The site on this C1q domain-containing protein from Dreissena polymorpha poses a mixed chemical problem. Its strands and loops place tyrosine, phenylalanine and methionine among charged and polar residues, so a binder must cover nonpolar surface while finding partners for groups that are costly to remove from water.

Target sequence: MPQVHFFARIREGQLRLSPGQDIILKTAEINEGQCYDVASGKFTVSVSGRYAFAFQYCVQANQNGYIDIVKQGTTLERSTFQTSNTGYQCMLMQTFTTAAISDQIWVRSAPDFSGSYLFDNMYTKLTSFSGVLMLL

Starting antibody Fv, heavy and light variable domains: VH: QVQLVQSGAEVKKPGSSVKVSCKASGGTFSKFPISWVRQAPGQGLEWMGGIALLYGKINYAQKFQGRVTITADESTSTAYMELSSLRSEDTAVYYCARGNEAVEMWPVLAVWGQGTMVTVSS VL: QSVLTQPPSVSGAPGQRVTISCTGGNSDIELSDDVHWYQQLPGAAPKLLIYGNDFRLSGVPDRFSGSQSGTSASLAITGLQADDEADYYCQSTDFDLDIAFFGGGTQLTVL

Computed backbone of the complex, before any changes:
Amino acid sequence: MPQVHFFARIREGQLRLSPGQDIILKTAEINEGQCYDVASGKFTVSVSGRYAFAFQYCVQANQNGYIDIVKQGTTLERSTFQTSNTGYQCMLMQTFTTAAISDQIWVRSAPDFSGSYLFDNMYTKLTSFSGVLMLL
Amino acid sequence: QVQLVQSGAEVKKPGSSVKVSCKASGGTFSKFPISWVRQAPGQGLEWMGGIALLYGKINYAQKFQGRVTITADESTSTAYMELSSLRSEDTAVYYCARGNEAVEMWPVLAVWGQGTMVTVSS
Amino acid sequence: QSVLTQPPSVSGAPGQRVTISCTGGNSDIELSDDVHWYQQLPGAAPKLLIYGNDFRLSGVPDRFSGSQSGTSASLAITGLQADDEADYYCQSTDFDLDIAFFGGGTQLTVL
Repeated sequence: MPQVHFFARIREGQLRLSPGQDIILKTAEINEGQCYDVASGKFTVSVSGRYAFAFQYCVQANQNGYIDIVKQGTTLERSTFQTSNTGYQCMLMQTFTTAAISDQIWVRSAPDFSGSYLFDNMYTKLTSFSGVLMLL
Repeated sequence: QVQLVQSGAEVKKPGSSVKVSCKASGGTFSKFPISWVRQAPGQGLEWMGGIALLYGKINYAQKFQGRVTITADESTSTAYMELSSLRSEDTAVYYCARGNEAVEMWPVLAVWGQGTMVTVSS
Repeated sequence: QSVLTQPPSVSGAPGQRVTISCTGGNSDIELSDDVHWYQQLPGAAPKLLIYGNDFRLSGVPDRFSGSQSGTSASLAITGLQADDEADYYCQSTDFDLDIAFFGGGTQLTVL
């Protein structure tokens, strides 16, 4: 069974995203198979199969999060999240897909909305994107 | 209102250590990371390190790594900073600082102690 | 080395606008979107003015504003007043080392 598994974190205290803007997770804590590119924020499939992907993000009070997990630019999963006026709040989104060699999977601010405003901090490391090959 | 009250001024000899205390009142102590910042006379601010009890983390600036120890006692709502192997250039005002509810999610310093003057001289 | 560069001093007449810059270090390291600004009046502890590049702390006059672009952040003060004469510091975070660090400070003179 080929080992394809990545876990990446954002390294910003906040991230203001325009509609359609890609999210780049600059630190790969796990990158088995070397398929996640920290410069582009894109996972490139090297082994065809069934994959699971997850993205956790947090949004500051009175802000919005409109996030897609995409494959080849097509949305696999979308979350819409508006915080209240107290503290930050976090969302985990998860999806599954069959992916072929050379397919790219990444996360972005959904293009259909006004933009997203993510929050993180140096103490907790709240934002992560991950994926794993489940089945061939 | 959160207040940070620090221990009094100290005069120390080179090669010794100093331990400054910072007592928090008027809030939940463990919720907010506490930072230590120093300022030598006529100089700028230097972040020394911080402790985040809620997250189990202690971080030190590279310049002070190996000489500074930051601790906290949750039962007394008190943070401590100990600086060892003191030199004359360690003469400074030492501040503790933390966030508050308005900025609790940011690693920023909204509330400051009054400062503790530490003088290192022979 | 994480470094924030500020001009050592700036000056302005009452009622004028001044801008204080805060620039990321010599290695072209990009600043995060978490630059914060502090005012230190003579003989006092620092006071937080702006956090997260452009969020103004409650009670800070709206003539203080922050912005960020690329590797640089700015604090702007309009309607300059004598009481604004102070030292100003920017602060950011190195997320790889999990540390905070300050700029060298800027002395504002009002004349």

Numbering runs sequentially along each chain; binder residues are labelled heavy or light, and all others belong to the target. All structures and binding changes come from computation, not laboratory measurement. Initially, heavy CDR1 and CDR2 gather around Y123, heavy CDR3 reaches Y88 and F119, and light D54, light D96 and light D98 form salt bridges with R16, R11 and K125, respectively.

## Step 1: heavy M105G, light F95Y

Incorporating heavy M105G and light F95Y is predicted to boost affinity over the starting design. Glycine gives up methionine's packing against Y88 and F119, while light Y95 still covers R11 to G13, N121 and M122 but loses a backbone hydrogen bond to R11. Heavy W106 shifts from F119 to Y117, and the light G52 backbone gains a bond to R16. Glycine may let the interface resettle, though neither substitution is tested separately. This variant becomes the current lead.

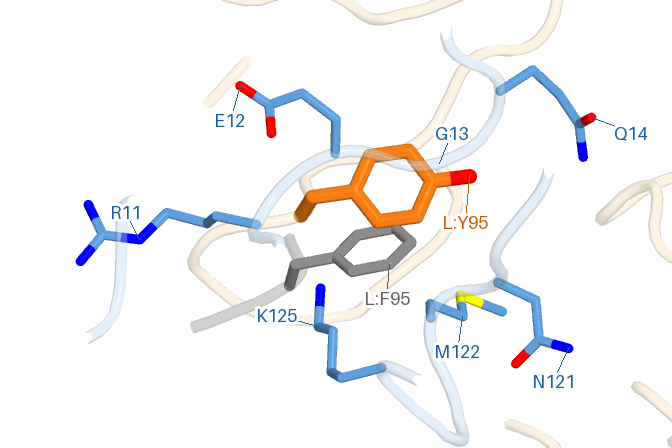
Light F95Y near R11, E12 and M122, with the old side chain gray, the new one orange and target residues blue. Here and below, any dashes link polar atoms that lie close in one sampled model; the text goes by what most predictions agree on, which may be fewer bonds.

## Step 2: heavy W106I, light D98E

As modelled, the heavy W106I and light D98E variant may well bind far less tightly than the current lead. Isoleucine removes the ring lying against Q14 and Y117, and glutamate lengthens the side chain paired with K125. The variant cannot be placed reliably, so its new contacts are unknown, and it is discarded.

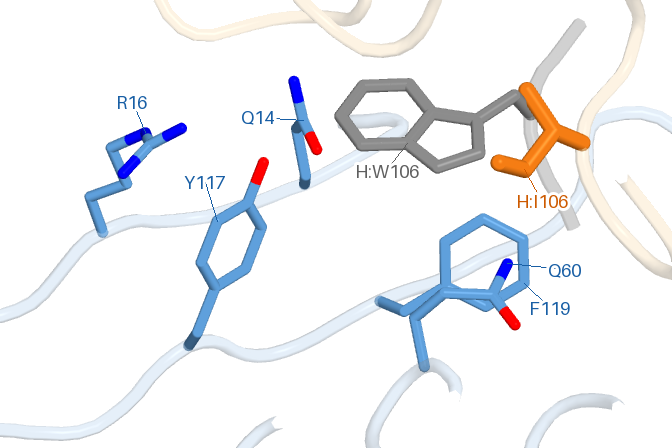
Heavy W106I with target Q14, Q60 and Y117.

## Step 3: light D54Q, light A100S

The light D54Q and light A100S variant, set against the current lead, is a weaker predicted binder. Its binding geometry is uncertain, but neutral glutamine cannot preserve the salt bridge to R16. That seems the likelier cause, since light A100 only grazes M122. Neither substitution is kept.

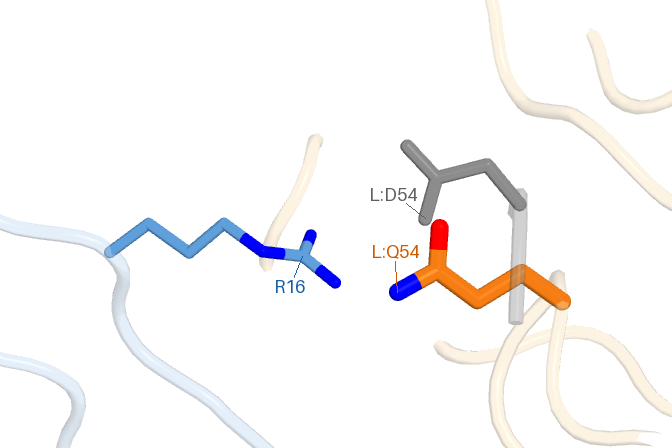
Light D54Q beside target R16.

## Step 4: heavy I51V, light N53H

Incorporating heavy I51V and light N53H is expected to reduce affinity sharply, and the current lead stands. The original residues make only marginal contact with Y123 and R16, respectively, and no dependable complex emerges. The contacts do not explain so large a loss.

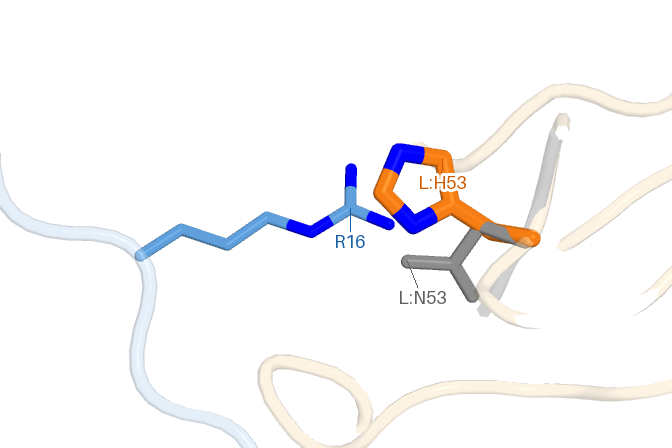
Light N53H near target R16, with the variant overlaid on the earlier design's pose.

## Step 5: heavy P107L, light Y95F, light I99K

The variant carrying heavy P107L, light Y95F and light I99K may well bind far less tightly than the current lead, by prediction, and is dropped. Its placement is unresolved. Phenylalanine fits light position 95 in the starting design, so suspicion falls more on replacing a loop-constraining proline near Q14 or adding charge beside M122.

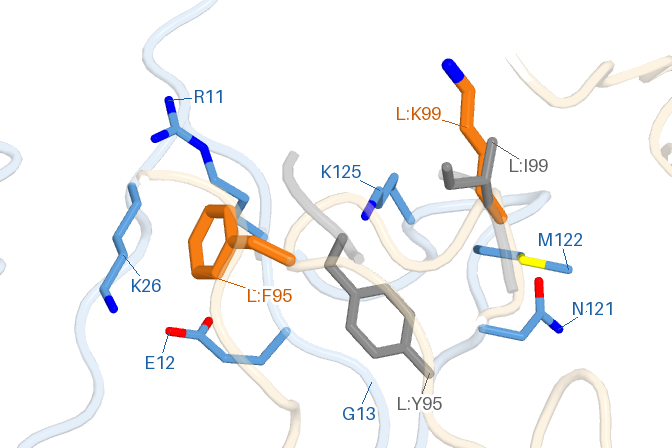
Light Y95F and light I99K overlaid on the earlier design's pose, with target R11, M122 and K125.

## Step 6: heavy K57I, heavy W106I, light T93V

Set against the current lead, the heavy K57I, heavy W106I and light T93V variant is a weaker computed binder. The new side chains rest against Y123, Q60 and M122, respectively, but tryptophan's packing with Q14 and Y117 disappears. Light D98 also leaves M122 and K125 to pair with R11. These losses may outweigh the new packing, and the variant is set aside.

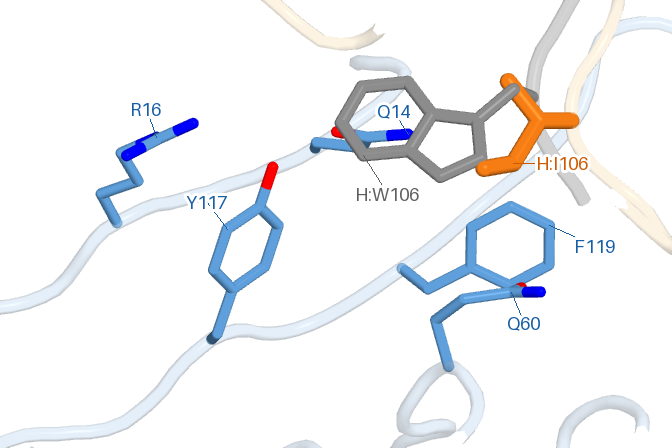
Heavy W106I among target Q14, Q60, Y117 and F119.

## Step 7: heavy G105A, light F55L

Incorporating heavy G105A and light F55L is predicted to reduce affinity greatly, so neither is retained. No trustworthy arrangement is found. Alanine may crowd or stiffen the loop near Y88 and F119, while leucine removes an aromatic partner for Y117.

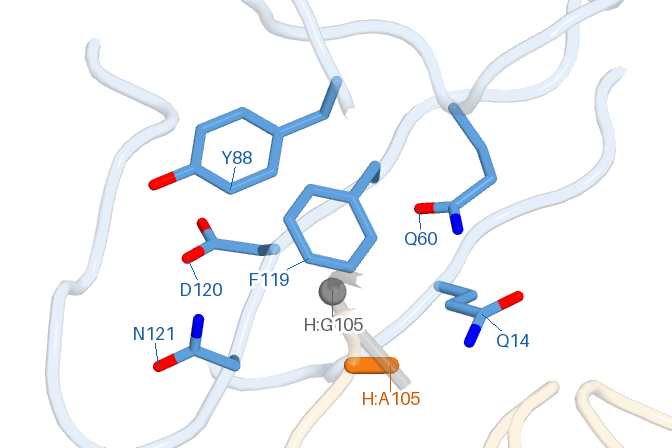
Heavy G105A with target Q60, Y88, F119 and N121.

## Step 8: heavy A102E, heavy P107D, light D98E

In the modelling, the heavy A102E, heavy P107D and light D98E variant may well bind much less tightly than the current lead. It adds two acids at heavy CDR3 positions with little or no target contact and lengthens the partner of K125. Without a reliable structure the cause stays open, and the variant is dropped.

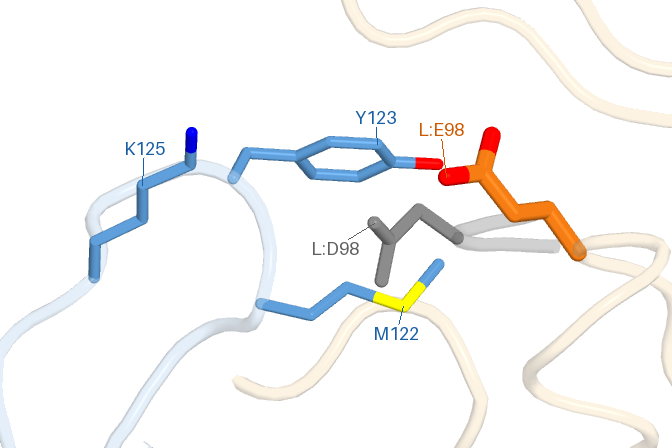
Light D98E with target M122, Y123 and K125.

## Step 9: heavy L54W, light D34F

The heavy L54W and light D34F variant, set against the current lead, is a far weaker predicted binder and is not kept. Heavy L54 has no consistent target contact, whereas light D34 pairs with R16 in the current lead. Trading that charge for a bulky ring is plausibly costly, although the new geometry is undetermined.

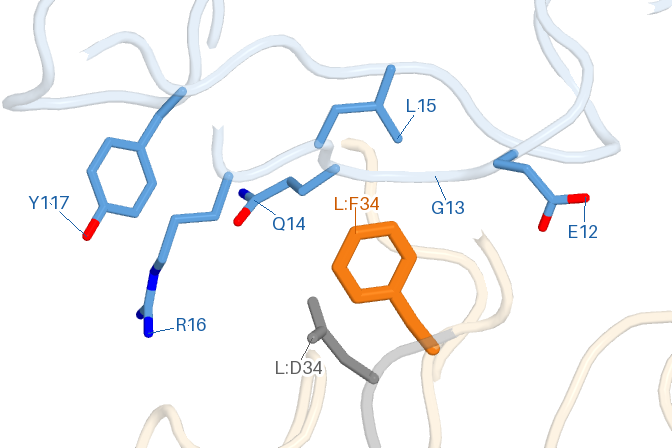
Light D34F near target G13, Q14 and R16.

## Step 10: heavy W106I, heavy P107D, light D33N

Incorporating heavy W106I, heavy P107D and light D33N is predicted to boost affinity. Heavy I106 meets Q60 in place of Q14 and Y117. Where proline only brushes Q14, heavy D107 lies against N121 and M122 and hydrogen-bonds to the M122 backbone. Light N33, at a previously unengaged position, bonds to the Q14 backbone. Both heavy substitutions also appear in weaker variants, suggesting that their value depends on the accompanying changes. All three enter the current lead.

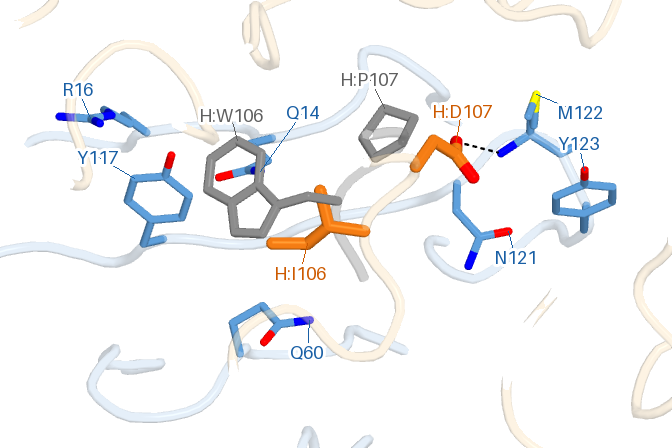
Heavy W106I and heavy P107D with target Q14, Q60, N121 and M122.

## Step 11: heavy Y55F, light I99V

As computed, the heavy Y55F and light I99V variant may well bind more tightly than the current lead, which it replaces. Heavy F55 keeps contact with T124 but loses tyrosine's hydrogen bond to Y88 and its packing with Y123. Light V99 stays at the fringe of M122. A new bond from the heavy A102 backbone to Q60 suggests that the benefit is indirect.

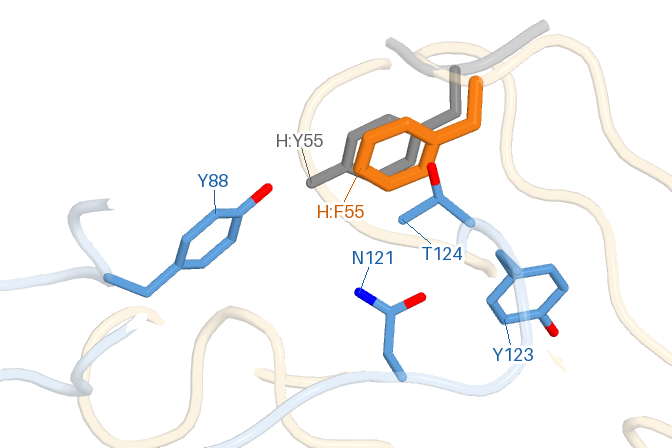
Heavy Y55F with target Y88, Y123 and T124.

## Step 12: heavy E104G, light D98E

Compared with the current lead, the heavy E104G and light D98E variant is a much weaker modelled binder and is discarded. Heavy E104 lies against G87 and Y88 and bonds to Q60 through its backbone. Glycine could loosen that segment, and light E98 could disturb the fit at M122 and K125, but the complex is too uncertain to tell.

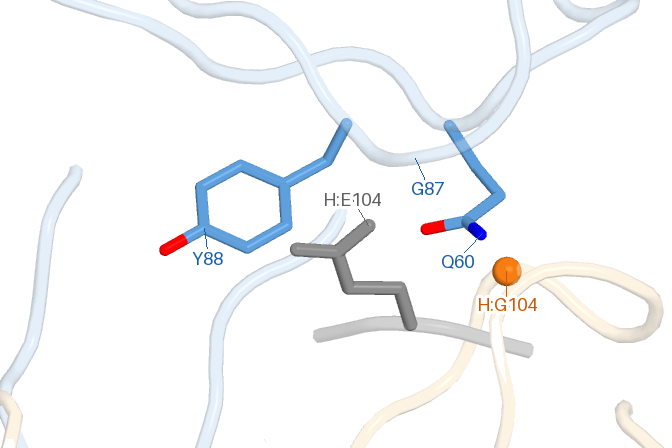
Heavy E104G overlaid on the earlier design's pose, with target Q60, G87 and Y88.

## Step 13: heavy K57I, light D34N

Incorporating heavy K57I and light D34N is expected to reduce affinity. Heavy I57 preserves contact with Y123, and light N34 sits more closely against Q14. However, hydrogen bonds from heavy N59 to the M122 backbone and from the light G52 backbone to R16 disappear, which may explain the decline. The current lead is unchanged.

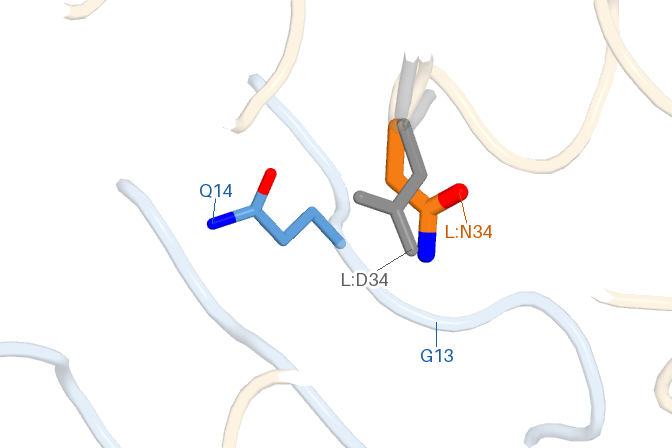
Light D34N beside target G13 and Q14.

## Step 14: light D34N, light D98E

By prediction, the light D34N and light D98E variant may well bind far less tightly than the current lead, and it is dropped. Light N34 settles against G13, while light E98 retains the K125 salt bridge but leaves M122. Heavy W47 and heavy N59 also lose hold of M122, despite new packing elsewhere on Y123. Preserving the charge pair therefore appears insufficient.

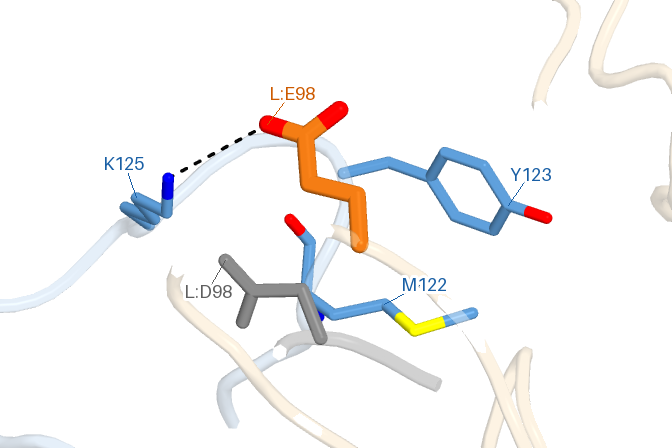
Light D98E beside target M122, Y123 and K125.

## Step 15: light E30W, light D98W

The light E30W and light D98W variant, set against the current lead, is a far weaker predicted binder and is not retained. No clear binding mode emerges. Tryptophan cannot replace either salt bridge, to K26 or K125, and those losses probably outweigh any relief of repulsion between light E30 and target E12.

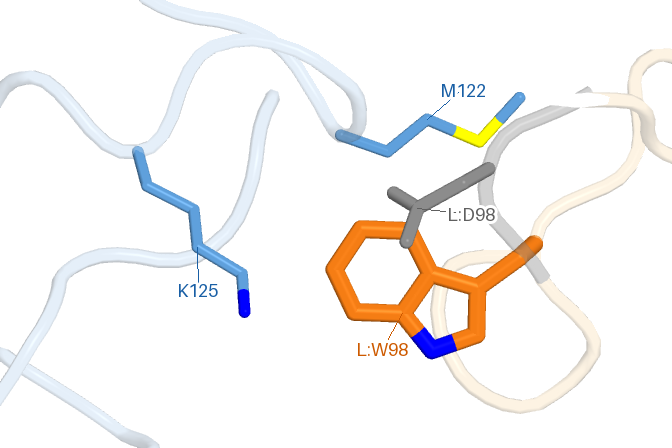
Light D98W with target M122 and K125.

## What the predictions favor

The best design comes from step 11 and is predicted to bind far better than the start, with a confidently modelled interface. It carries heavy Y55F, heavy M105G, heavy W106I and heavy P107D, together with light D33N, light F95Y and light I99V.

Final sequence: VH: QVQLVQSGAEVKKPGSSVKVSCKASGGTFSKFPISWVRQAPGQGLEWMGGIALLFGKINYAQKFQGRVTITADESTSTAYMELSSLRSEDTAVYYCARGNEAVEGIDVLAVWGQGTMVTVSS VL: QSVLTQPPSVSGAPGQRVTISCTGGNSDIELSNDVHWYQQLPGAAPKLLIYGNDFRLSGVPDRFSGSQSGTSASLAITGLQADDEADYYCQSTDYDLDVAFFGGGTQLTVL

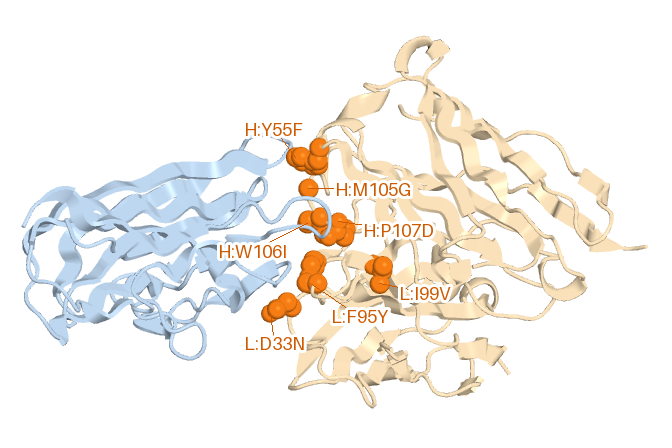
The whole final complex, with the target pale blue, the binder pale orange and side chains that differ from the start as orange spheres.

The predictions favor enclosing the target loop from N121 to T124. Heavy W47, light T93 and an aromatic ring at light position 95 surround M122; heavy P33, heavy A52 and heavy K57 cover Y123; and heavy F55 meets T124. Short polar side chains, heavy N59 and heavy D107, bond to the M122 backbone. Nearby, the favored heavy CDR3 combines glycine at position 105 with heavy E104 and heavy I106, which engage Y88 and Q60, while aromatic light F55 covers Y117.

Around this core, the predictions favor acids facing the target's bases: light E30 with K26, light D54 with R16, light D96 with R11, and a short aspartate at light position 98 that reaches both K125 and M122. Every variant replacing light D98 fares far worse, even with glutamate. The changes to avoid appear to be lengthening that residue, exchanging paired acids for neutral or bulky side chains, and gaining packing at the expense of backbone hydrogen bonds. Because every step combines substitutions, these preferences for individual positions remain inferences.